User: What surface does this minibinder cover on its target, a Csu type fimbrial protein from Vibrio?

Target: MGSNLSAGTYKDQITVSWNWDYCKGIGVLGVCIGRTNGSAQSVIEVELEVTPDCMITAPDIDFGSSPLVAGFEPVSQVISLTCTKNSSFSIGLNDGLNASGGQRRMISSGHYLEYEIYKSSSMDRWGGTSSERREHSDVDTGGSIPDGITPQNYNYRAQILTSQTTPPAGTYTDSIIVDVQF

Starting binder: SLKVRINGKEFEVEEDEDEDEDDNKIIRQELTIPALPLFGQNGTFTLTVDLEIDDDDEDEIRELFKQINLDIALKIMFKLFGMDDIDFEVYQ

Computed backbone of the complex, before any changes:
């Protein structure tokens, strides 16, 4: 069964009736020496519970290299979700491993580089709580309601904040968790 | 108690026996498995078989019917879902 099912409970029931009447043995004269008979009934119930879930594709973000913070261009990228048919959900991005006061930062040898992530083409922060989350219907490509097969694409822009002082040279990294709530 | 192997993985069968007002045996067998391996869906699958036997036979025959009935229930279920190629076995 490779069907594409919405979340929910699916039940079916089958009744089977049993009857038997036979001879266990035949004696010397061909007479039955042990007749056994009986009846039974079986009720077979099947239940499939489908719980909602998503398959997520989230490519890495690479800002490239620059000697100064002003030299970094914004990076456009996509998070793609393939979720259980007809499910409703929101998608959040956490603040990363190195945030301070809600400000996202990358780290290199104890030094920090501030950055942010914005929804689609807006200046609205894509975060992990409340209105900073994206509802599943806030999709850039694909249906507003998942069909279980076709990816929903959620575009974003990541940007290094150019108002900060350029930190020491190094390779700056961070990790963001994508969170789906049903 | 009975066990079921499905595609190489073993599952325990929960069993409960009782008698009704007429001394018929009422046997409930329940098998719960993850849905993802068989159905490609996140969740759980539950098969429940309620067997009522007119108690004219010995205990050994009743135990044989429990195993046969569960085996047939699984065959019927797999056939209805188009899963004729699933490898399974019911055993002690």
């Amino acid at each position: 069964m490779g069907s594409n099912l919405s979340a929910g409970t699916y039940k079916d029931q089958i009744t089977v009736s049993w009857n038997w009447d036979y001879c266990k043995g035949i004696g010397v004269l061909g007479v039955c020496i042990g007749r056994t008979n009986g009846s039974a009934q079986s009720v077979i119930e099947v239940e499939l519970e489908v719980t909602p879930d998503c398959m997520i594709t989230a490519p890495d973000i690479d800002f490239g290299s620059s000697p100064l913070v002003a030299g970094f261009e914004p990076v456009s990228q996509v998070i793609s979700l393939t979720c259980t048919k007809n499910s409703s959900f929101s998608i959040g991005l956490n603040d990363g491993l190195n945030a301070s006061g809600g400000q996202r930062r990358m780290i290199s040898s104890g030094h920090y580089l501030e950055y942010e992530i914005y929804k689609s083409s807006s200046m609205d922060r894509w975060g992990g709580t409340s209105s900073e989350r994206r509802e599943h219907s806030d999709v850039d490509t694909g249906g507003s309601i998942p069909d279980g097969i076709t990816p929903q694409n959620y575009n974003y822009r990541a940007q290094i904040l150019t108002s900060q002082t350029t930190p020491p040279a190094g390779t700056y990294t961070d990790s963001i968790i994508v969170d789906v709530q049903f | 108690s009975l066990k079921v192997r499905i595609n190489g993985k073993e599952f325990e069968v929960e069993e409960d026996e009782d008698e009704d007002e007429d001394d018929n045996k009422i046997i409930r067998q329940e098998l719960t498995i993850p849905a993802l391996p068989l159905f490609g869906q996140n969740g759980t699958f539950t098969l429940t078989v309620d067997l009522e036997i007119d108690d004219d036979d010995e205990d050994e025959i009743r135990e044989l019917f429990k195993q046969i009935n569960l085996d047939i229930a699984l065959k019927i279920m797999f056939k209805l879902f188009g899963m004729d190629d699933i490898d399974f076995e019911v055993y002690q």

Reply: It covers a target strand running from Ser39 to Val50, along with nearby hydrophobic side chains such as Ile14, Trp18 and Trp20. The binder's fifth strand pairs with that strand through backbone hydrogen bonds, its helix lies over the hydrophobic residues, and a loop reaches the target's N-terminus. All structures and outcomes here are computed, not measured. Each variant is compared with the template, the best design so far.

User: What happens with Phe65Gly and Met83Trp in the binder?

Reply: The pair is predicted to diminish binding. In the template, helix residue Phe65 rests on target Trp20, and loop residue Met83 on target Met1. The variant has no reliable placement, so its contacts are unknown. Glycine removes an aromatic ring and may loosen the helix, but tryptophan's bulk could also matter.

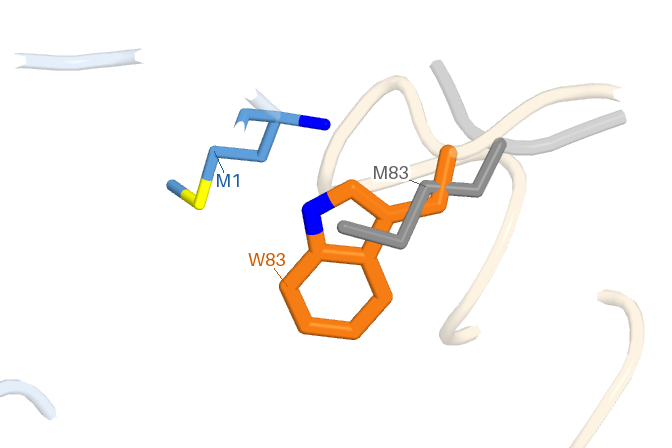
Met83Trp near target Met1, overlaid on the template's pose, with the old side chain gray, the new one orange and target residues blue. Here and below, any dashes link polar atoms that lie close in one sampled model; the text counts only contacts that most of the models share.

User: And Phe39Lys with Leu51Val?

Reply: Together they are computed to be strongly unfavorable. Loop residue Phe39 lies against target Met1 and Leu48, while strand residue Leu51 only grazes target Ala40, Gln41 and Ser42. No dependable pose emerges. Lysine's charge probably suits those nonpolar neighbors poorly, though valine may contribute.

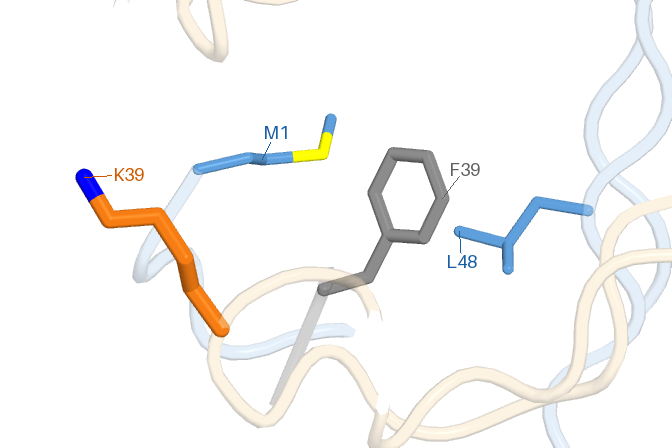
Phe39Lys beside target Met1 and Leu48.

User: How do Ala35Met and Gly43Leu fare?

Reply: This variant is predicted to be very damaging. Loop residue Ala35 brushes target Leu48, and strand residue Gly43 brushes target Glu49 and Thr51. Larger side chains might crowd these spots, but the variant's position is too uncertain to tell.

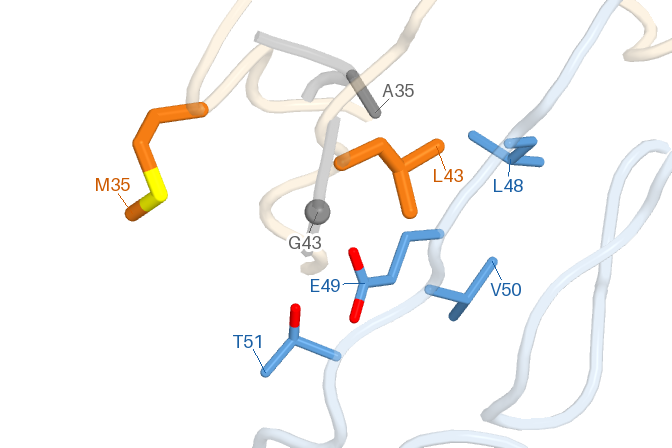
Gly43Leu and Ala35Met with target Leu48 through Thr51.

User: What about Glu52Lys?

Reply: It is predicted to diminish binding sharply, leaving no trustworthy pose. Glu52 pairs with target Gln41 through backbone atoms, which lysine also has. The charge reversal may matter, but the contacts don't explain the loss.

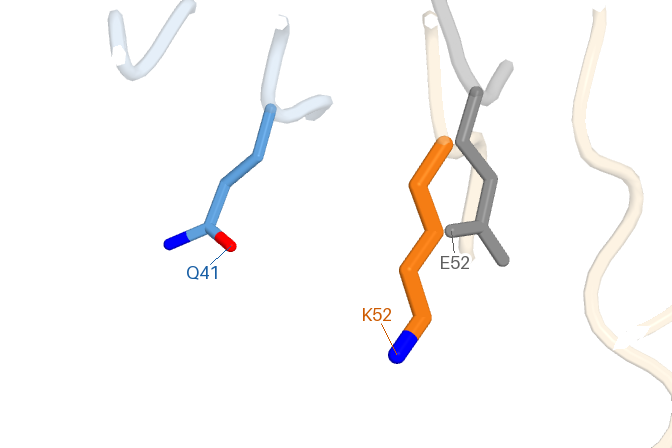
Glu52Lys next to target Gln41.

User: And Glu52Phe with Asn69Leu?

Reply: The combination is computed to be highly unfavorable. Asn69, on the helix, hydrogen-bonds to target Trp18 and Ser42, which leucine's side chain cannot do. The complex is poorly defined, and the simultaneous loss of Glu52 obscures the cause.

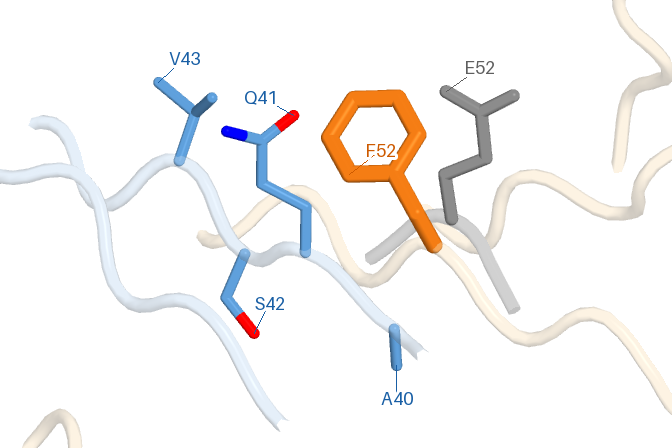
Glu52Phe alongside target Ala40 through Val43.

User: What do Leu80Phe and Phe81Val do?

Reply: They are predicted to be severely damaging. These helix residues sit against target Ile14 and Met1, respectively. Both stay hydrophobic, yet the variant finds no convincing fit, suggesting that shape matters at one position or both.

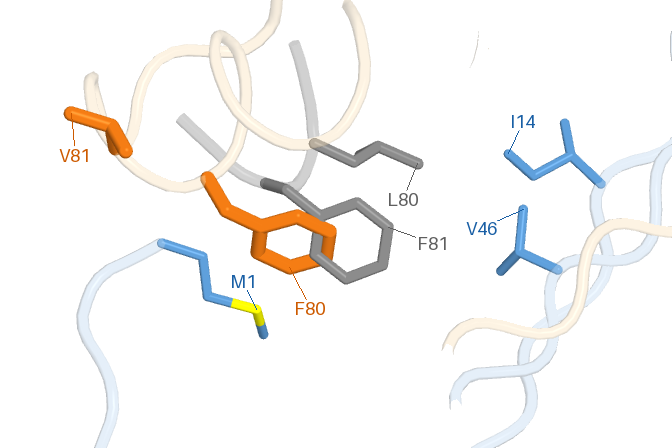
Leu80Phe and Phe81Val with target Met1, Ile14 and Val46.

User: How about Ala35Lys?

Reply: Alone, it is predicted to diminish binding greatly. Alanine's light touch on target Leu48 explains little, and lysine's contacts cannot be established. Given the earlier methionine variant, this loop may lack room for a long side chain.

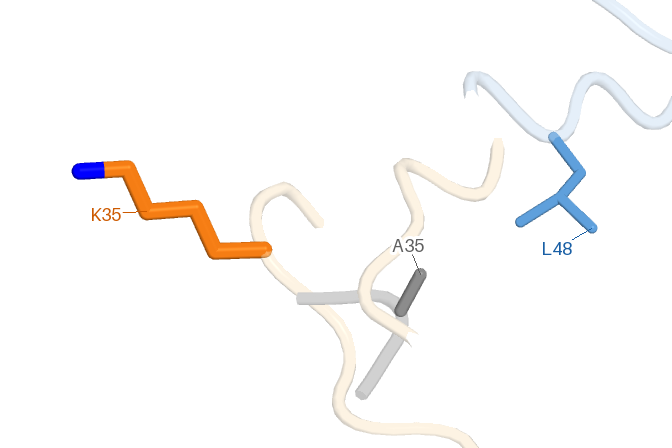
Ala35Lys near target Leu48.

User: And Asn69Trp?

Reply: This mutation is computed to be strongly unfavorable, with the binder's placement unresolved. As with leucine, the small amide that bonds to target Trp18 and Ser42 is gone, so a compact polar group seems to suit this spot.

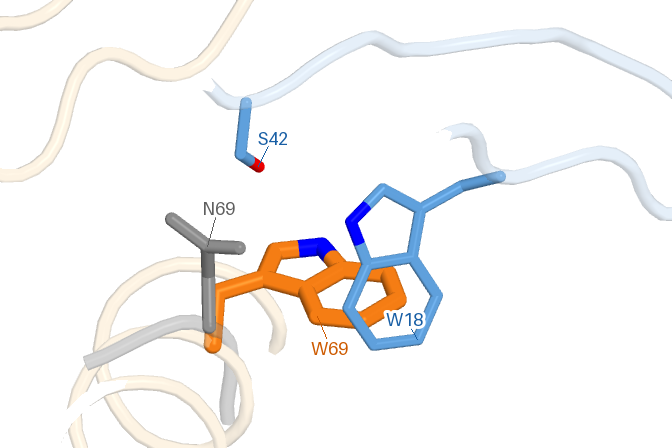
Asn69Trp beside target Trp18 and Ser42.

User: What comes of Leu38Tyr with Phe45Asp?

Reply: They are predicted to be very damaging. Loop residue Leu38 skims target Met1, whereas strand residue Phe45 lies across target Val46, Glu47 and Leu48. Aspartate would bring charge to a largely nonpolar patch, a plausible cause, though no credible pose supports it and tyrosine may share the blame.

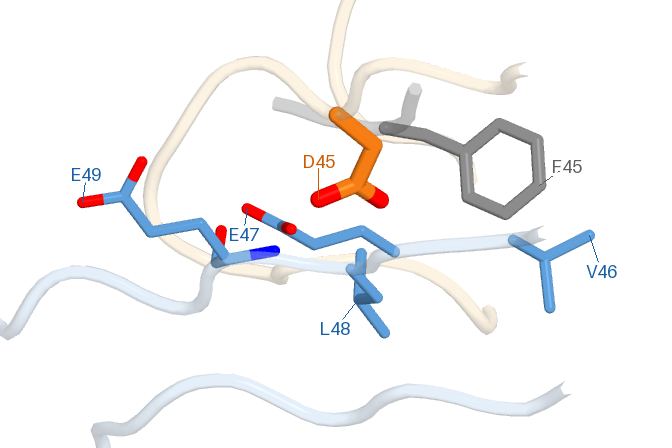
Phe45Asp facing target Val46 through Glu49.

User: And Leu51Lys with Phe65Tyr?

Reply: The pair is computed to be unfavorable. It adds charge beside target Ala40 and a hydroxyl to the ring contacting target Trp20. Either could disturb nonpolar packing, but the new arrangement is uncertain.

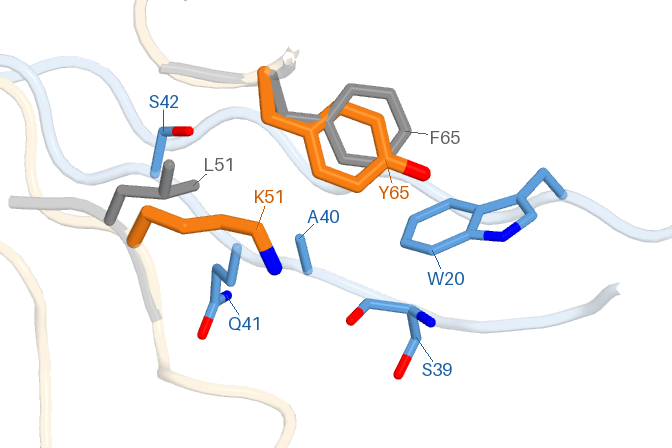
Phe65Tyr and Leu51Lys with target Trp20 and Ser39 through Ser42.

User: What does Phe45Leu do?

Reply: It is predicted to diminish binding, and yields no firm pose. Leucine remains hydrophobic but may cover target Val46 and Leu48 less fully than the broad ring does.

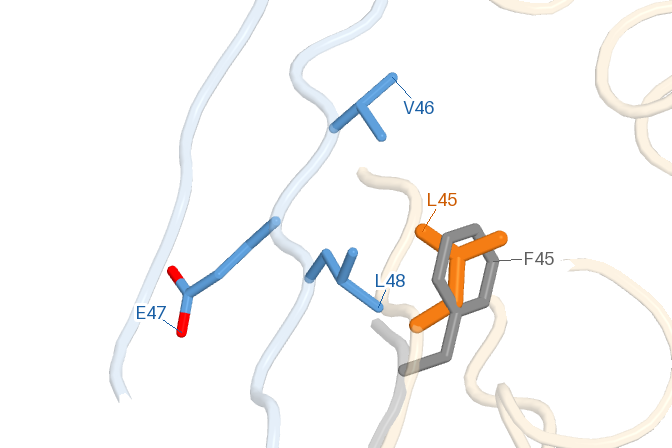
Phe45Leu opposite target Val46, Glu47 and Leu48.

User: And Phe45Tyr with Ala73His?

Reply: This variant is predicted to be severely damaging. Ala73, on the helix, nestles against target Ile44, where histidine may be too large. Tyrosine keeps the ring at 45 but adds a polar tip. Without a dependable structure, neither can be singled out.

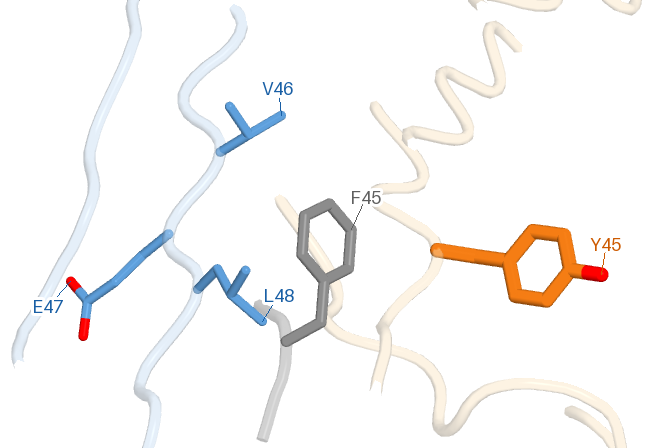
Phe45Tyr by target Val46, Glu47 and Leu48.

User: How do Asn42Ser and Val49Ala turn out?

Reply: They are computed to be highly unfavorable. Loop residue Asn42 hydrogen-bonds to target Thr51 through backbone and side chain and touches target Asp53, while strand residue Val49 meets target Ile44. Shorter side chains may fall short of these partners, though the variant cannot be placed reliably.

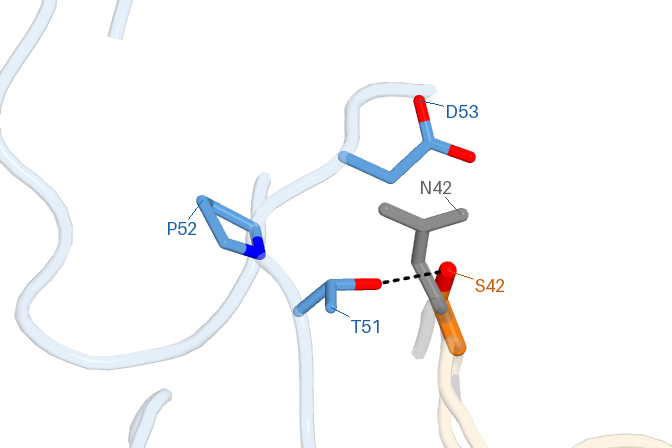
Asn42Ser near target Thr51, Pro52 and Asp53.

User: What about Phe39Leu?

Reply: It is predicted to be damaging, with the pose left in doubt. Since neither this variant nor the lysine one holds up, target Met1 and Leu48 may call for a large, flat ring.

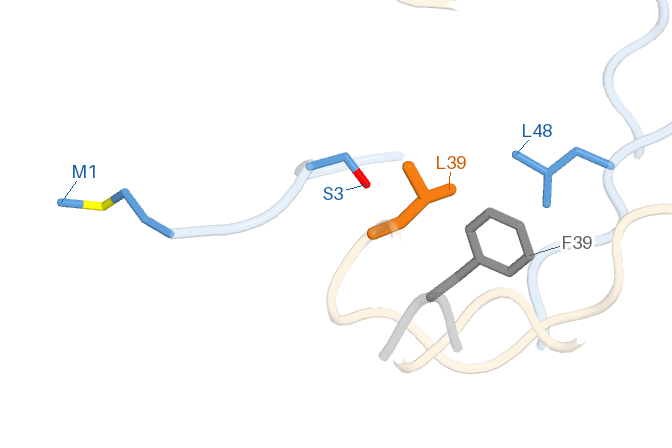
Phe39Leu with target Met1, Ser3 and Leu48.

User: And Leu51Met with Glu58Asp?

Reply: Together they are predicted to boost binding greatly, and the variant becomes the template. Where leucine made glancing contact, methionine settles against target Ala40 and Ser42, perhaps because it is longer and more flexible. Loop residue Glu58 has no steady partner, but Asp58 forms a salt bridge with target Lys24. Elsewhere, binder Phe39 gains backbone hydrogen bonds to target Ser3, binder Gln41 shifts its bond to that serine's side chain, and binder Phe81 leaves target Met1. Neither mutation can be credited separately.

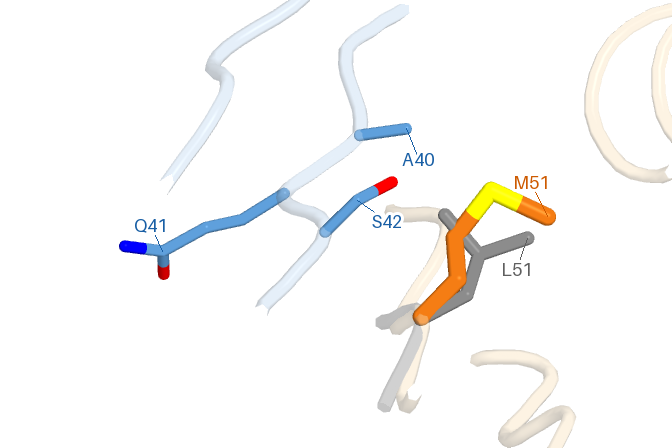
Leu51Met beside target Ala40, Gln41 and Ser42.

User: How does Ile76Tyr fare?

Reply: It is computed to be favorable and joins the template. Isoleucine at this helix position contacts target Ile14. Tyrosine keeps that contact, extends to target Val46 and Asp12, and hydrogen-bonds to the aspartate. A ring with a polar tip appears to suit this border between nonpolar and charged surface. Binder Phe39 also trades a backbone bond for packing on target Ser3 and Leu5, binder Ile72 reaches target Ile44, and binder Phe45 loses target Val46.

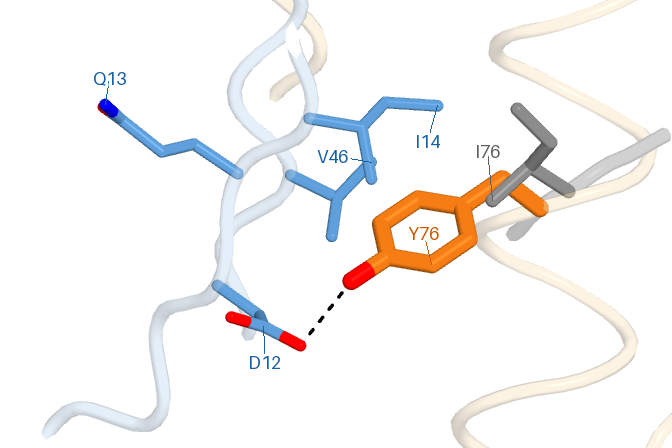
Ile76Tyr with target Asp12, Gln13, Ile14 and Val46.

User: What about Phe65Tyr with Ile72Ser?

Reply: The pair is predicted to diminish binding sharply, so the template stays. Tyr65 keeps target Trp18 and hydrogen-bonds to target Ser42, but gives up target Trp20. On the same helix, Ile72 covers target Trp18 and Ile44, whereas serine touches only target Val16. The binder shifts, its Phe39 losing target Ser3 and Leu5 as its loop finds new partners, including target Thr84. The new contacts apparently cannot replace the lost hydrophobic packing.

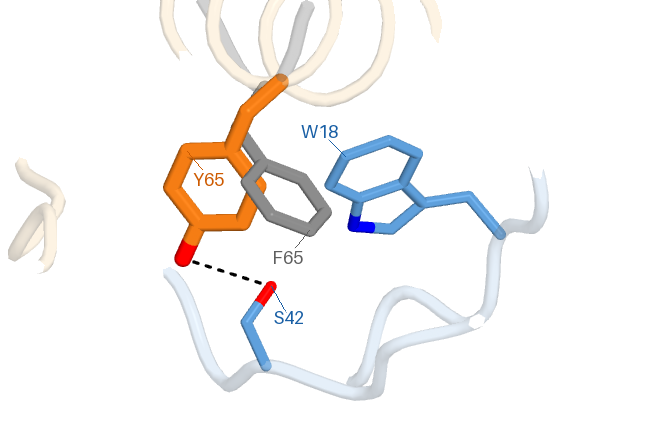
Phe65Tyr near target Trp18 and Ser42, with the old binder overlaid on the new pose.

User: And Ile53Val with Leu80Ala?

Reply: They are predicted to be very damaging and are not kept. Strand residue Ile53 rests on target Trp20 and Ala40, and Leu80 now only brushes target Asp12 and Val46. Neither smaller replacement holds a steady contact. The binder moves, pulling its Met51 off target Ser42 and its Asn42 off target Asp53, so one or both side chains probably help seat it.

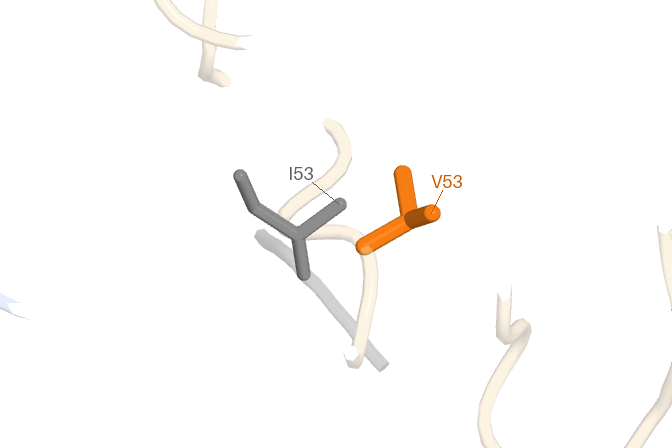
Ile53Val, with the old binder overlaid on the new pose.

User: Which design is best overall?

Reply: The one carrying Leu51Met, Glu58Asp and Ile76Tyr, which is predicted to bind far better than the start, with a confidently modelled interface.

Final binder: SLKVRINGKEFEVEEDEDEDEDDNKIIRQELTIPALPLFGQNGTFTLTVDMEIDDDDDDEIRELFKQINLDIALKYMFKLFGMDDIDFEVYQ

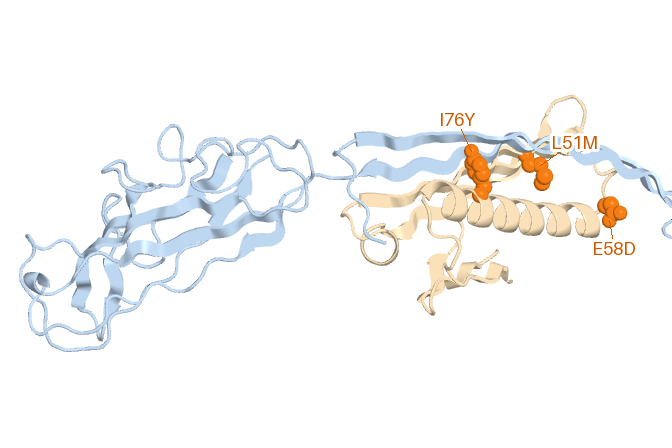
The final complex, with the target pale blue, the binder pale orange and the mutated side chains as orange spheres.

User: What does this target want from a binder?

Reply: The predictions favor a strand that pairs with target Ser39 through Glu49, using the backbone of the binder's even positions from 44 to 54. Between these, they favor hydrophobic side chains: binder Phe45 on target Leu48, Val49 on target Ile44, and Met51 and Ile53 around target Ala40.

On the binder's helix, Phe65 and Ile72 cover the target's tryptophan patch, little Ala73 fits against target Ile44, polar Asn69 bonds to target Ser42, and Tyr76 spans target Ile14 and Asp12. At the ends, binder Phe39 and Gln41 hold the target's N-terminal loop, binder Asn42 pairs with target Thr51, and acidic binder residues Asp58 and Glu60 meet target Lys24.

The predictions argue against replacing the binder's rings at 39 and 45 with leucine, putting lysine at 35 or 52, or putting tryptophan at 69. More tentatively, because the evidence comes from paired mutations, they discourage shrinking or adding charge to the hydrophobic side chains that face the target.